A tryptophan on a helix near the C-terminus is the most distinctive residue of this site, a broad aromatic ring amid methionines and charged side chains. It belongs to the target, the DNA starvation/stationary phase protection protein of a Chloroflexota bacterium. The binder is a 94-residue minibinder that meets it with two helices. All structures and binding effects here come from computed models of the complex, and none is measured.

Target sequence: MTADARAKVASALQKSLVHVLDLSLQAKQAHWNIYGPNFRSLHLQLDEVVNDARAYADLLAERMLALGVPAAAQAGDIARDSDLPPLPDGELRDEEVVRLMIERLSQAAAVARRAMDEVEDDLASQDILIDVVKGLEKHLWMFQAQQQR

Starting binder sequence: SEREREEALEALAKRELDELMDRLQEAFMEAYREVKPIEEAKGRRAMEEEGISEEEARARAHMGIRREVNRRMDERMDRELKAHGRRKRERRRQ

Predicted structure:
Amino acid sequence: MTADARAKVASALQKSLVHVLDLSLQAKQAHWNIYGPNFRSLHLQLDEVVNDARAYADLLAERMLALGVPAAAQAGDIARDSDLPPLPDGELRDEEVVRLMIERLSQAAAVARRAMDEVEDDLASQDILIDVVKGLEKHLWMFQAQQQR
Amino acid sequence: SEREREEALEALAKRELDELMDRLQEAFMEAYREVKPIEEAKGRRAMEEEGISEEEARARAHMGIRREVNRRMDERMDRELKAHGRRKRERRRQ
């Protein structure tokens, strides 16, 4: 793979990386600030999202390093390059947290799916992105199912 | 040409991902539908037998649903992705 091809693939992985990192930060903030009748279950569920999103970040960043491109994941990089809307300030009611997580999981999954098109010549990166998509969408489906009552 | 073949393989792989995720979503909805009433019944039984509150019973039901559906889906996803990865490697060798 040429240096130009590696840079293109790493750029796509970098975009997914900042989105899953932003997702982990927002899920953790929601975990701290959630209240309401479903607090106990959703509190734990949000930490599962945090842990999984961090695992996806590791997969993405390690692949970038294998391609010879350093990961850029400081707070400023995330704020500049993530398209996820920020959470509202303050405490968050449990039903609102479910809606907010559906929106953010959907957007992060869409970013990872679009990255598939940009890594077309790198099967290792495709396999990583498939793992990321499956994990994000499983979380998405779970929140969606919980909302439908 | 080589470019044309490469583009055809890429288009096929993308279609296979969409189909894979559609099958997984259907399996998820089926698992959720099957597991939900079972776990909710356990919560109601715990209210009757252990005297727990409705809030605690609901929390247990939610956690039980999530645990069992995730367990089923992790097994299904691993099986589907291994089959998908094997098919991709076999096509490349040909």

That tryptophan is Trp141. Each design is made from the best one so far, called the reference, and compared with it. Mutated positions always belong to the binder, and their partners to the target.

The first design combines Gln25 to Tyr, Lys36 to Tyr and Glu56 to Trp, and it ranks far lower. In the reference, Gln25 lies against Trp141, Lys36 sits near the like-charged Arg149, and Glu56 forms a salt bridge with Arg40. With the aromatics in place, the binder has no reliable position on the target. Added bulk or the missing salt bridge could be responsible, but the mutations cannot be judged separately.

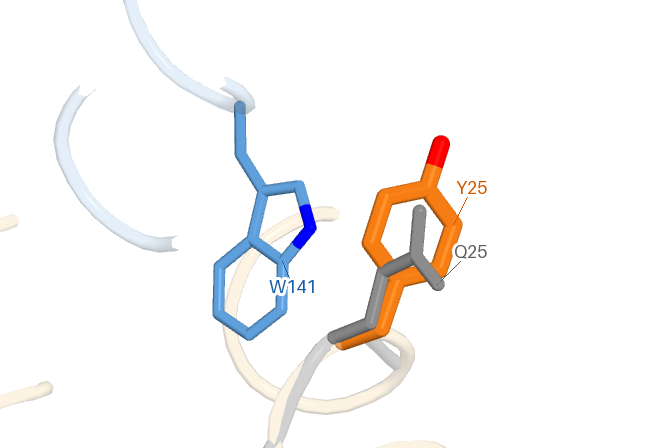
Gln25 to Tyr beside Trp141, laid onto the reference pose, with the old side chain gray, the new one orange and target residues blue. Each close-up shows one of several predicted models, with close polar atoms joined by dashes; the text goes by what most predictions agree on, which may be fewer bonds.

Tyr32 to Phe leaves predicted binding about the same. The ring still rests on Met142 and Ala145, while removing the hydroxyl ends a hydrogen bond to Arg149. Elsewhere, the binder's Leu81 loses touch with Ile130. The hydroxyl appears dispensable, but with no gain the reference keeps its tyrosine.

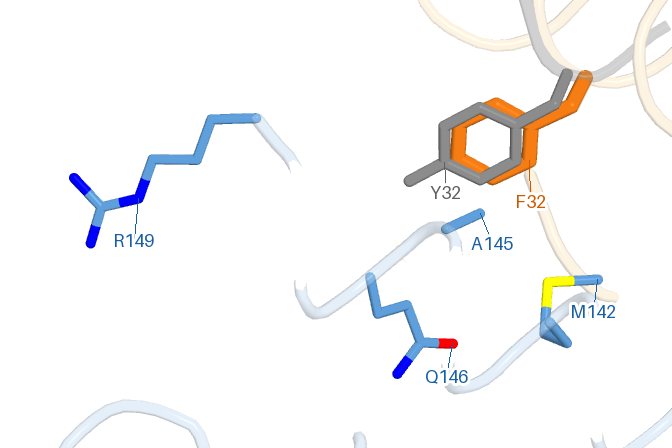
Tyr32 to Phe, with the target's Met142, Ala145 and Arg149.

Tyr32 to Asn is predicted to diminish binding sharply. No dependable complex emerges, so the new contacts cannot be read. Asparagine can form hydrogen bonds, but it is short and polar. Since phenylalanine is tolerated, the useful part of this residue is probably the ring that covers Met142 and Ala145.

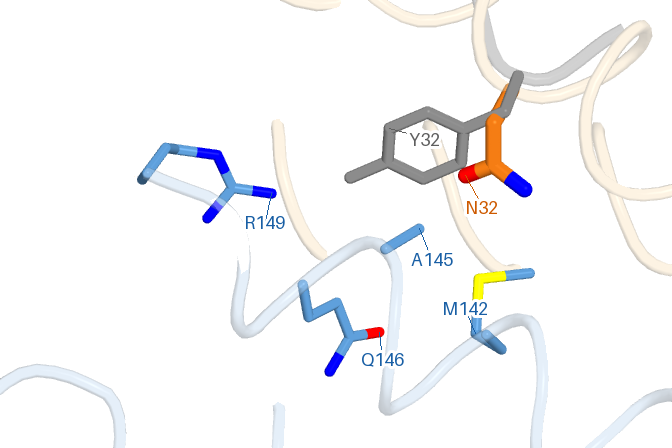
Tyr32 to Asn, laid onto the reference pose near Met142, Ala145 and Arg149.

With Phe28 to Met, the design ranks much lower. Phe28 nestles against Trp141 and Met142, and the methionine version cannot be placed with confidence. Both residues are hydrophobic, which suggests that this spot needs the flat, rigid shape of a ring as well as its nonpolar surface.

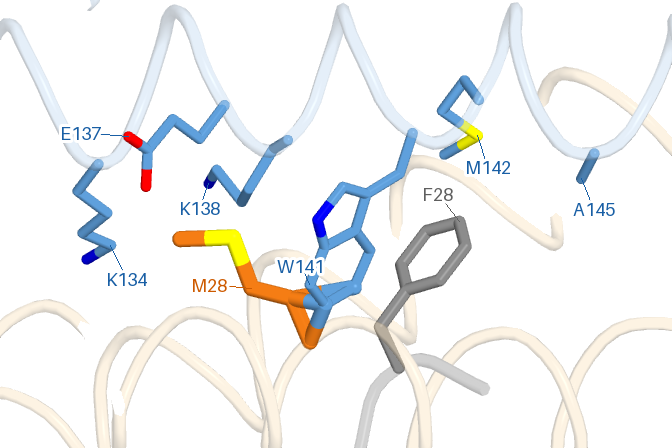
Phe28 to Met, with target residues including Trp141 and Met142.

Arg58 to Glu, Arg66 to Leu and Asn70 to His together bring a large drop in rank. Position 58 gives up its hydrogen bond to Asn38 and finds no lasting partner. Leu66 keeps the arginine's contact with Gln45 and Met142, but loses both the hydrogen bond to Ser41 and the salt bridge to Glu48. His70 touches Lys138 much as the asparagine does. The binder's Lys88 also loses a hydrogen bond to Gln126. These polar losses are a plausible cause, though no single mutation is isolated.

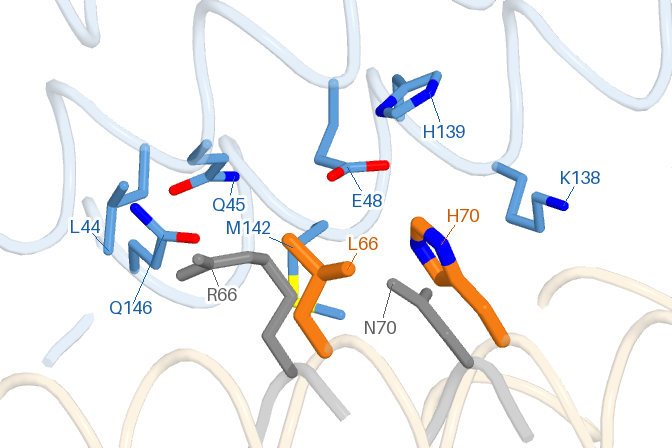
Arg66 to Leu and Asn70 to His, with Gln45, Glu48, Lys138 and Met142.

A design carrying Leu17 to Glu, Gln25 to Thr and Arg66 to Gln is predicted to diminish binding greatly. Its placement is too uncertain to interpret. The mutations put a charge where Leu17 meets the nonpolar Met116, shorten the side chain beside Trp141, and remove the positive partner of Glu48. Any of these could do harm.

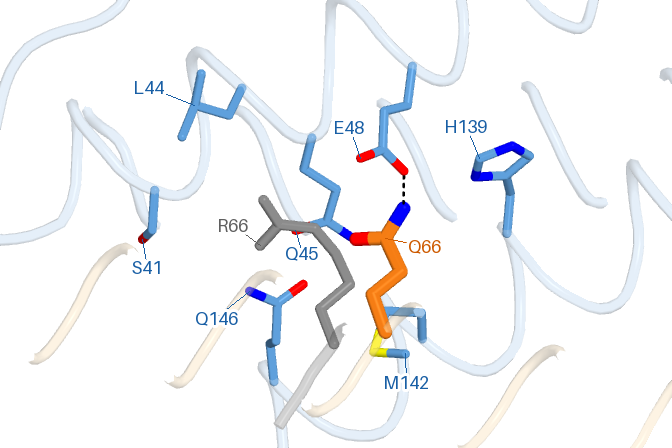
Arg66 to Gln, with target residues including Ser41, Gln45, Glu48 and Met142.

Lys14 to Tyr ranks far below the reference. The lysine lies along Asp117 and forms a salt bridge with it, whereas the tyrosine design yields no trustworthy pose. A neutral ring cannot replace that charge pairing, and its bulk may also be awkward here.

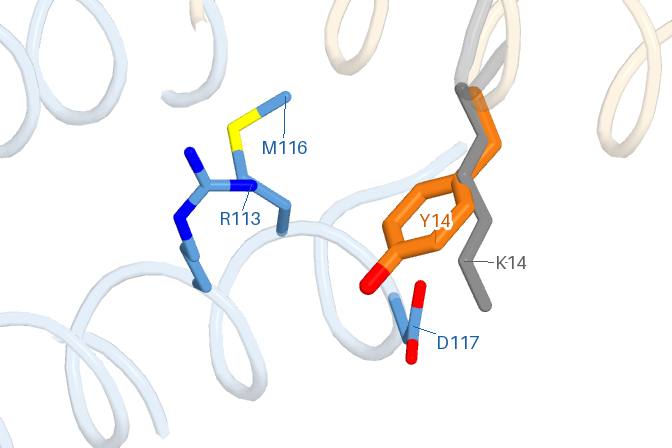
Lys14 to Tyr, laid onto the reference pose near Arg113, Met116 and Asp117.

Arg66 to Gln, now on its own, is predicted to diminish binding substantially. Glutamine still reaches Gln45 and Met142, but the salt bridge to Glu48 and the hydrogen bond to Ser41 disappear, as does the distant bond from the binder's Lys88 to Gln126. Arginine seems to do two jobs, covering Met142 with its long stem and pairing with Glu48 at its charged tip. Glutamine manages only the first.

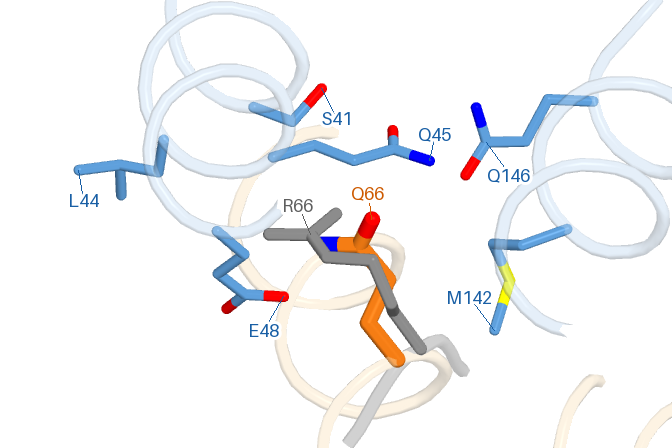
Arg66 to Gln, shown with Ser41, Gln45, Glu48 and Met142.

Changing Met21 to Tyr sends the design far down the ranking. The methionine fits among Arg113, Val133, Lys134, Glu137 and Trp141, and with tyrosine the models settle on no convincing arrangement. A flexible chain can follow such an uneven surface, while a rigid ring with a polar tip probably cannot.

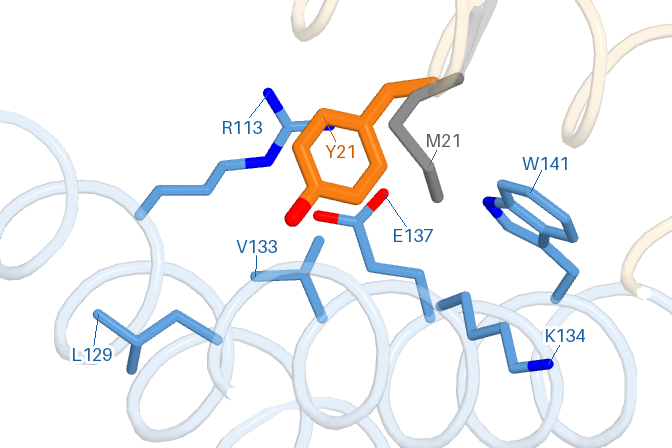
Met21 to Tyr, laid onto the reference pose among Arg113, Val133, Lys134, Glu137 and Trp141.

Met73 to Leu makes no appreciable difference to the rank. The methionine only grazes Lys138 and Trp141, while leucine sits more fully against both, and the binder's Phe28 gains contact with Ala145. The extra contact brings no predicted benefit, so the starting design remains the reference.

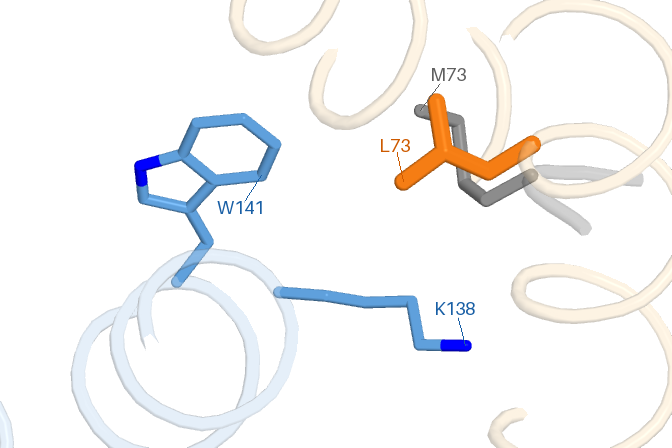
Met73 to Leu beside the target's Lys138 and Trp141.

Leu24 to Phe is predicted to boost binding. Both side chains touch Trp141, but phenylalanine offers the tryptophan a broader, aromatic surface. The neighbouring contacts shift too: the binder's Met29 now meets Trp141 and Ala145, and its Tyr32 reaches Gln146, while its Met21 moves off Arg113 and Val133. The gain may come from the ring itself or from this reseating of the first helix. This design becomes the reference, and Phe24 is carried forward.

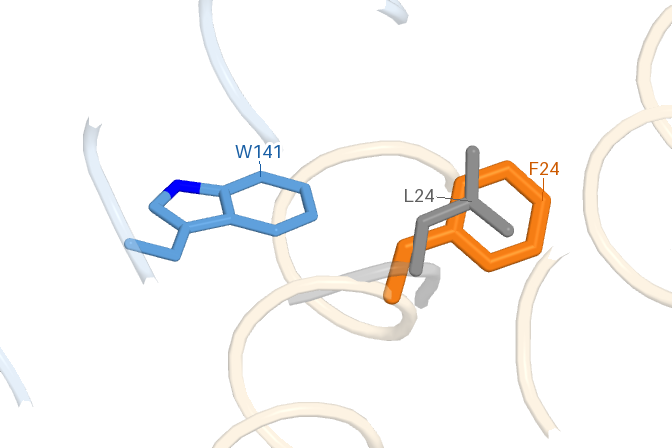
Leu24 to Phe beside the target's Trp141.

Leu81 to Gly ranks much lower than the new reference. Leucine covers Ile130 and Lys134, whereas glycine has no side chain and holds no contact with the target. Salt bridges from the binder's Asp78 to Lys134 and from its Arg89 to Asp127 vanish as well. Glycine probably leaves the hydrophobic Ile130 uncovered and may loosen this stretch of the second helix.

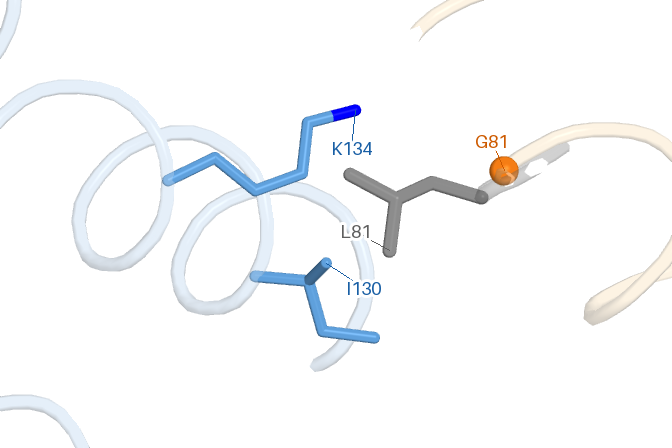
Leu81 to Gly, with the target's Ile130 and Lys134.

For Lys14 to Leu, the prediction is a steep loss of binding. The salt bridge to Asp117 is no longer possible, and the binder's position becomes uncertain. Leucine is smaller than tyrosine and fares badly too, so the missing charge is a likelier explanation than bulk alone, at least in these references.

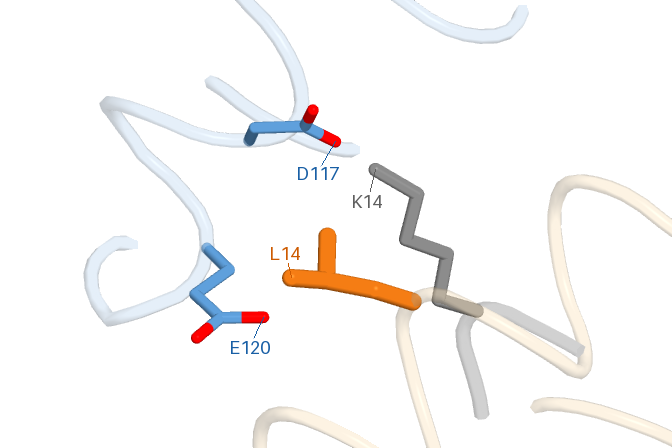
Lys14 to Leu near the target's Asp117 and Glu120.

Leu17 to Lys, Met29 to Gln and Glu55 to Thr, made together, rank far lower. In the reference, Leu17 touches Met116 and Ile130, Met29 touches Trp141 and Ala145, and Glu55 leans on Arg40. The mutant gives no credible pose. Making two hydrophobic contacts polar is a reasonable suspect, but the shorter residue at position 55 could also contribute.

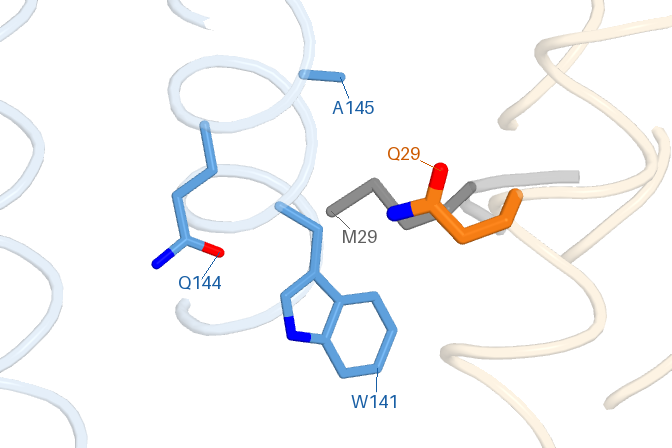
Met29 to Gln, laid onto the reference pose near Trp141, Gln144 and Ala145.

Arg66 to Leu by itself is predicted to diminish binding markedly. Leucine touches Glu48 and Met142, but it loses Gln45 and cannot form the salt bridge. The binder's Met21 and Met63 pick up contacts, while its Tyr32, Val69 and Lys88 lose some. Neither a neutral polar residue nor a hydrophobic one stands in for arginine, which points to the charge pairing with Glu48.

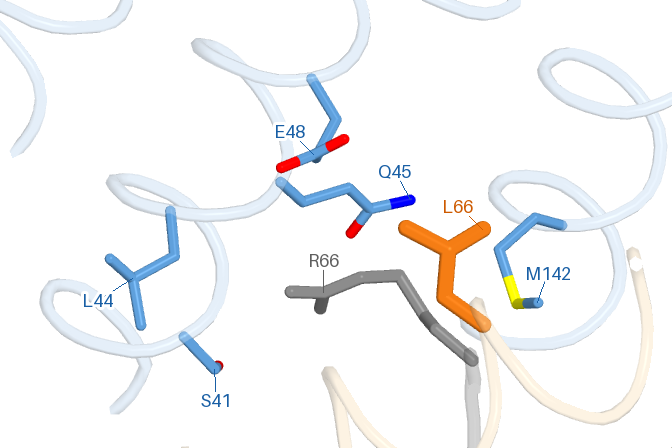
Arg66 to Leu, with Ser41, Gln45, Glu48 and Met142.

Asn70 to Ser, Asp78 to Thr and Gly85 to Phe are jointly predicted to boost binding. Ser70 forms a hydrogen bond with Lys138, which the asparagine only brushes in the reference. Thr78 trades a salt bridge with Lys134 for a hydrogen bond to the same residue. Phe85 lays a ring across Met116, Gln126 and Ile130, where glycine makes no lasting contact. Covering this largely hydrophobic patch is an appealing explanation, but the credit belongs to the set.

Elsewhere, the binder's Gln25 gains a hydrogen bond to Gln144 and its Met21 returns to Arg113. Its Lys14 loses the salt bridge to Asp117, so that pairing is evidently not needed in every context. All three mutations join Phe24 in the new reference.

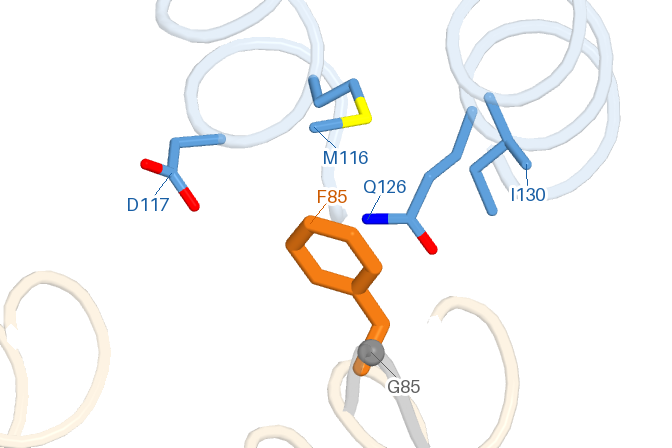
Gly85 to Phe with Met116, Gln126 and Ile130, the old binder laid onto the new pose.

With Arg89 to Tyr, the rank is essentially unchanged. Arginine rests on Leu123 and forms a hydrogen bond with Gln126, while tyrosine merely skims Asp121. A backbone hydrogen bond between the binder's Asp74 and Lys134 also goes. The contacts do not explain why these losses cost so little. The reference keeps Arg89.

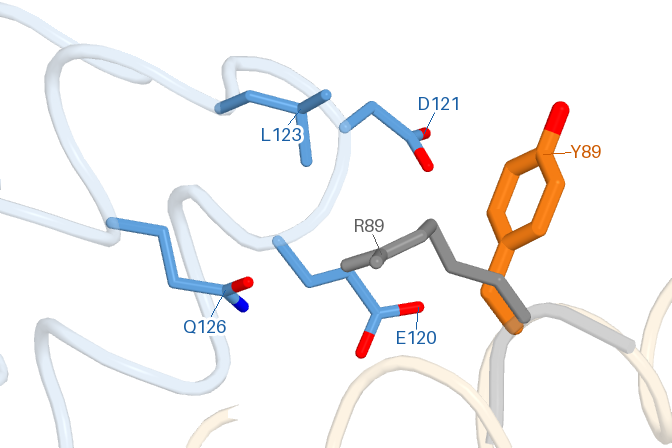
Arg89 to Tyr, with Glu120, Asp121, Leu123 and Gln126.

Asp18 to Val, Glu56 to Arg and Phe85 to Asp give a design that ranks lower. Val18 hardly reaches Arg113, although the binder's Asp22 takes over the salt bridge to it. Arg56 puts a positive charge beside Arg40, turning attraction into likely repulsion. Asp85 holds no contact with the patch that phenylalanine covers. Each change looks unfavorable, and their shares cannot be separated. None is kept.

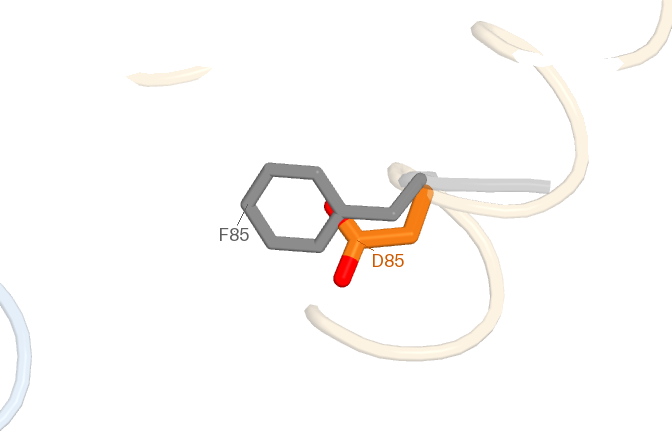
Phe85 to Asp, the old binder laid onto the new pose, with no target residue close enough to be drawn.

The best design overall carries Leu24 to Phe, Asn70 to Ser, Asp78 to Thr and Gly85 to Phe. It ranks far higher than the starting design, and its interface is predicted with confidence.

Final binder sequence: SEREREEALEALAKRELDELMDRFQEAFMEAYREVKPIEEAKGRRAMEEEGISEEEARARAHMGIRREVSRRMDERMTRELKAHFRRKRERRRQ

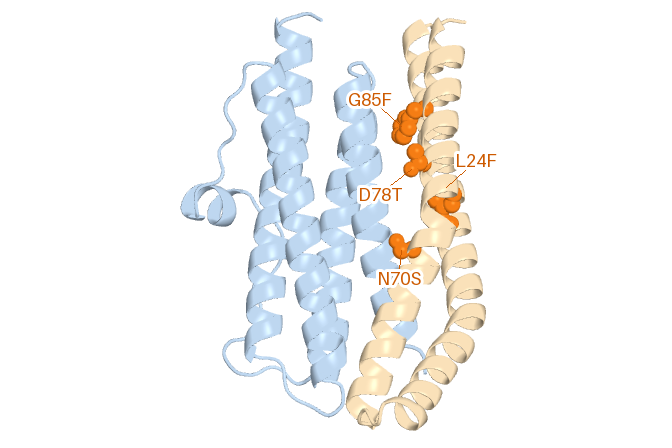
The whole final complex, with the target pale blue, the binder pale orange and the side chains that differ from the start as orange spheres.

The predictions favor a binder that surrounds the target's Trp141, Met142 and Ala145 with well-shaped nonpolar side chains: phenylalanine at 24 and 28, tyrosine or phenylalanine at 32, and a flexible methionine at 21. Met29 and Met77 add to this cover. The patch around Met116 and Ile130 is served by Leu81 and Phe85, though the evidence for Phe85 comes only from combined mutations.

Among the polar contacts, the clearest preference is for arginine at 66, opposite Glu48. Lys14 is also worth keeping, since both replacements rank far lower, even though the best design lacks its salt bridge. With less direct support, the models favor acidic residues at 18 and 56, facing Arg113 and Arg40, and small hydroxyl side chains at 70 and 78, facing Lys138 and Lys134. Positions 73 and 89 tolerate the substitutions tried. The predictions argue against removing the rings at 28 or 32, forcing a ring into 21, stripping the side chain from 81, or taking away the positive charge at 14 or 66.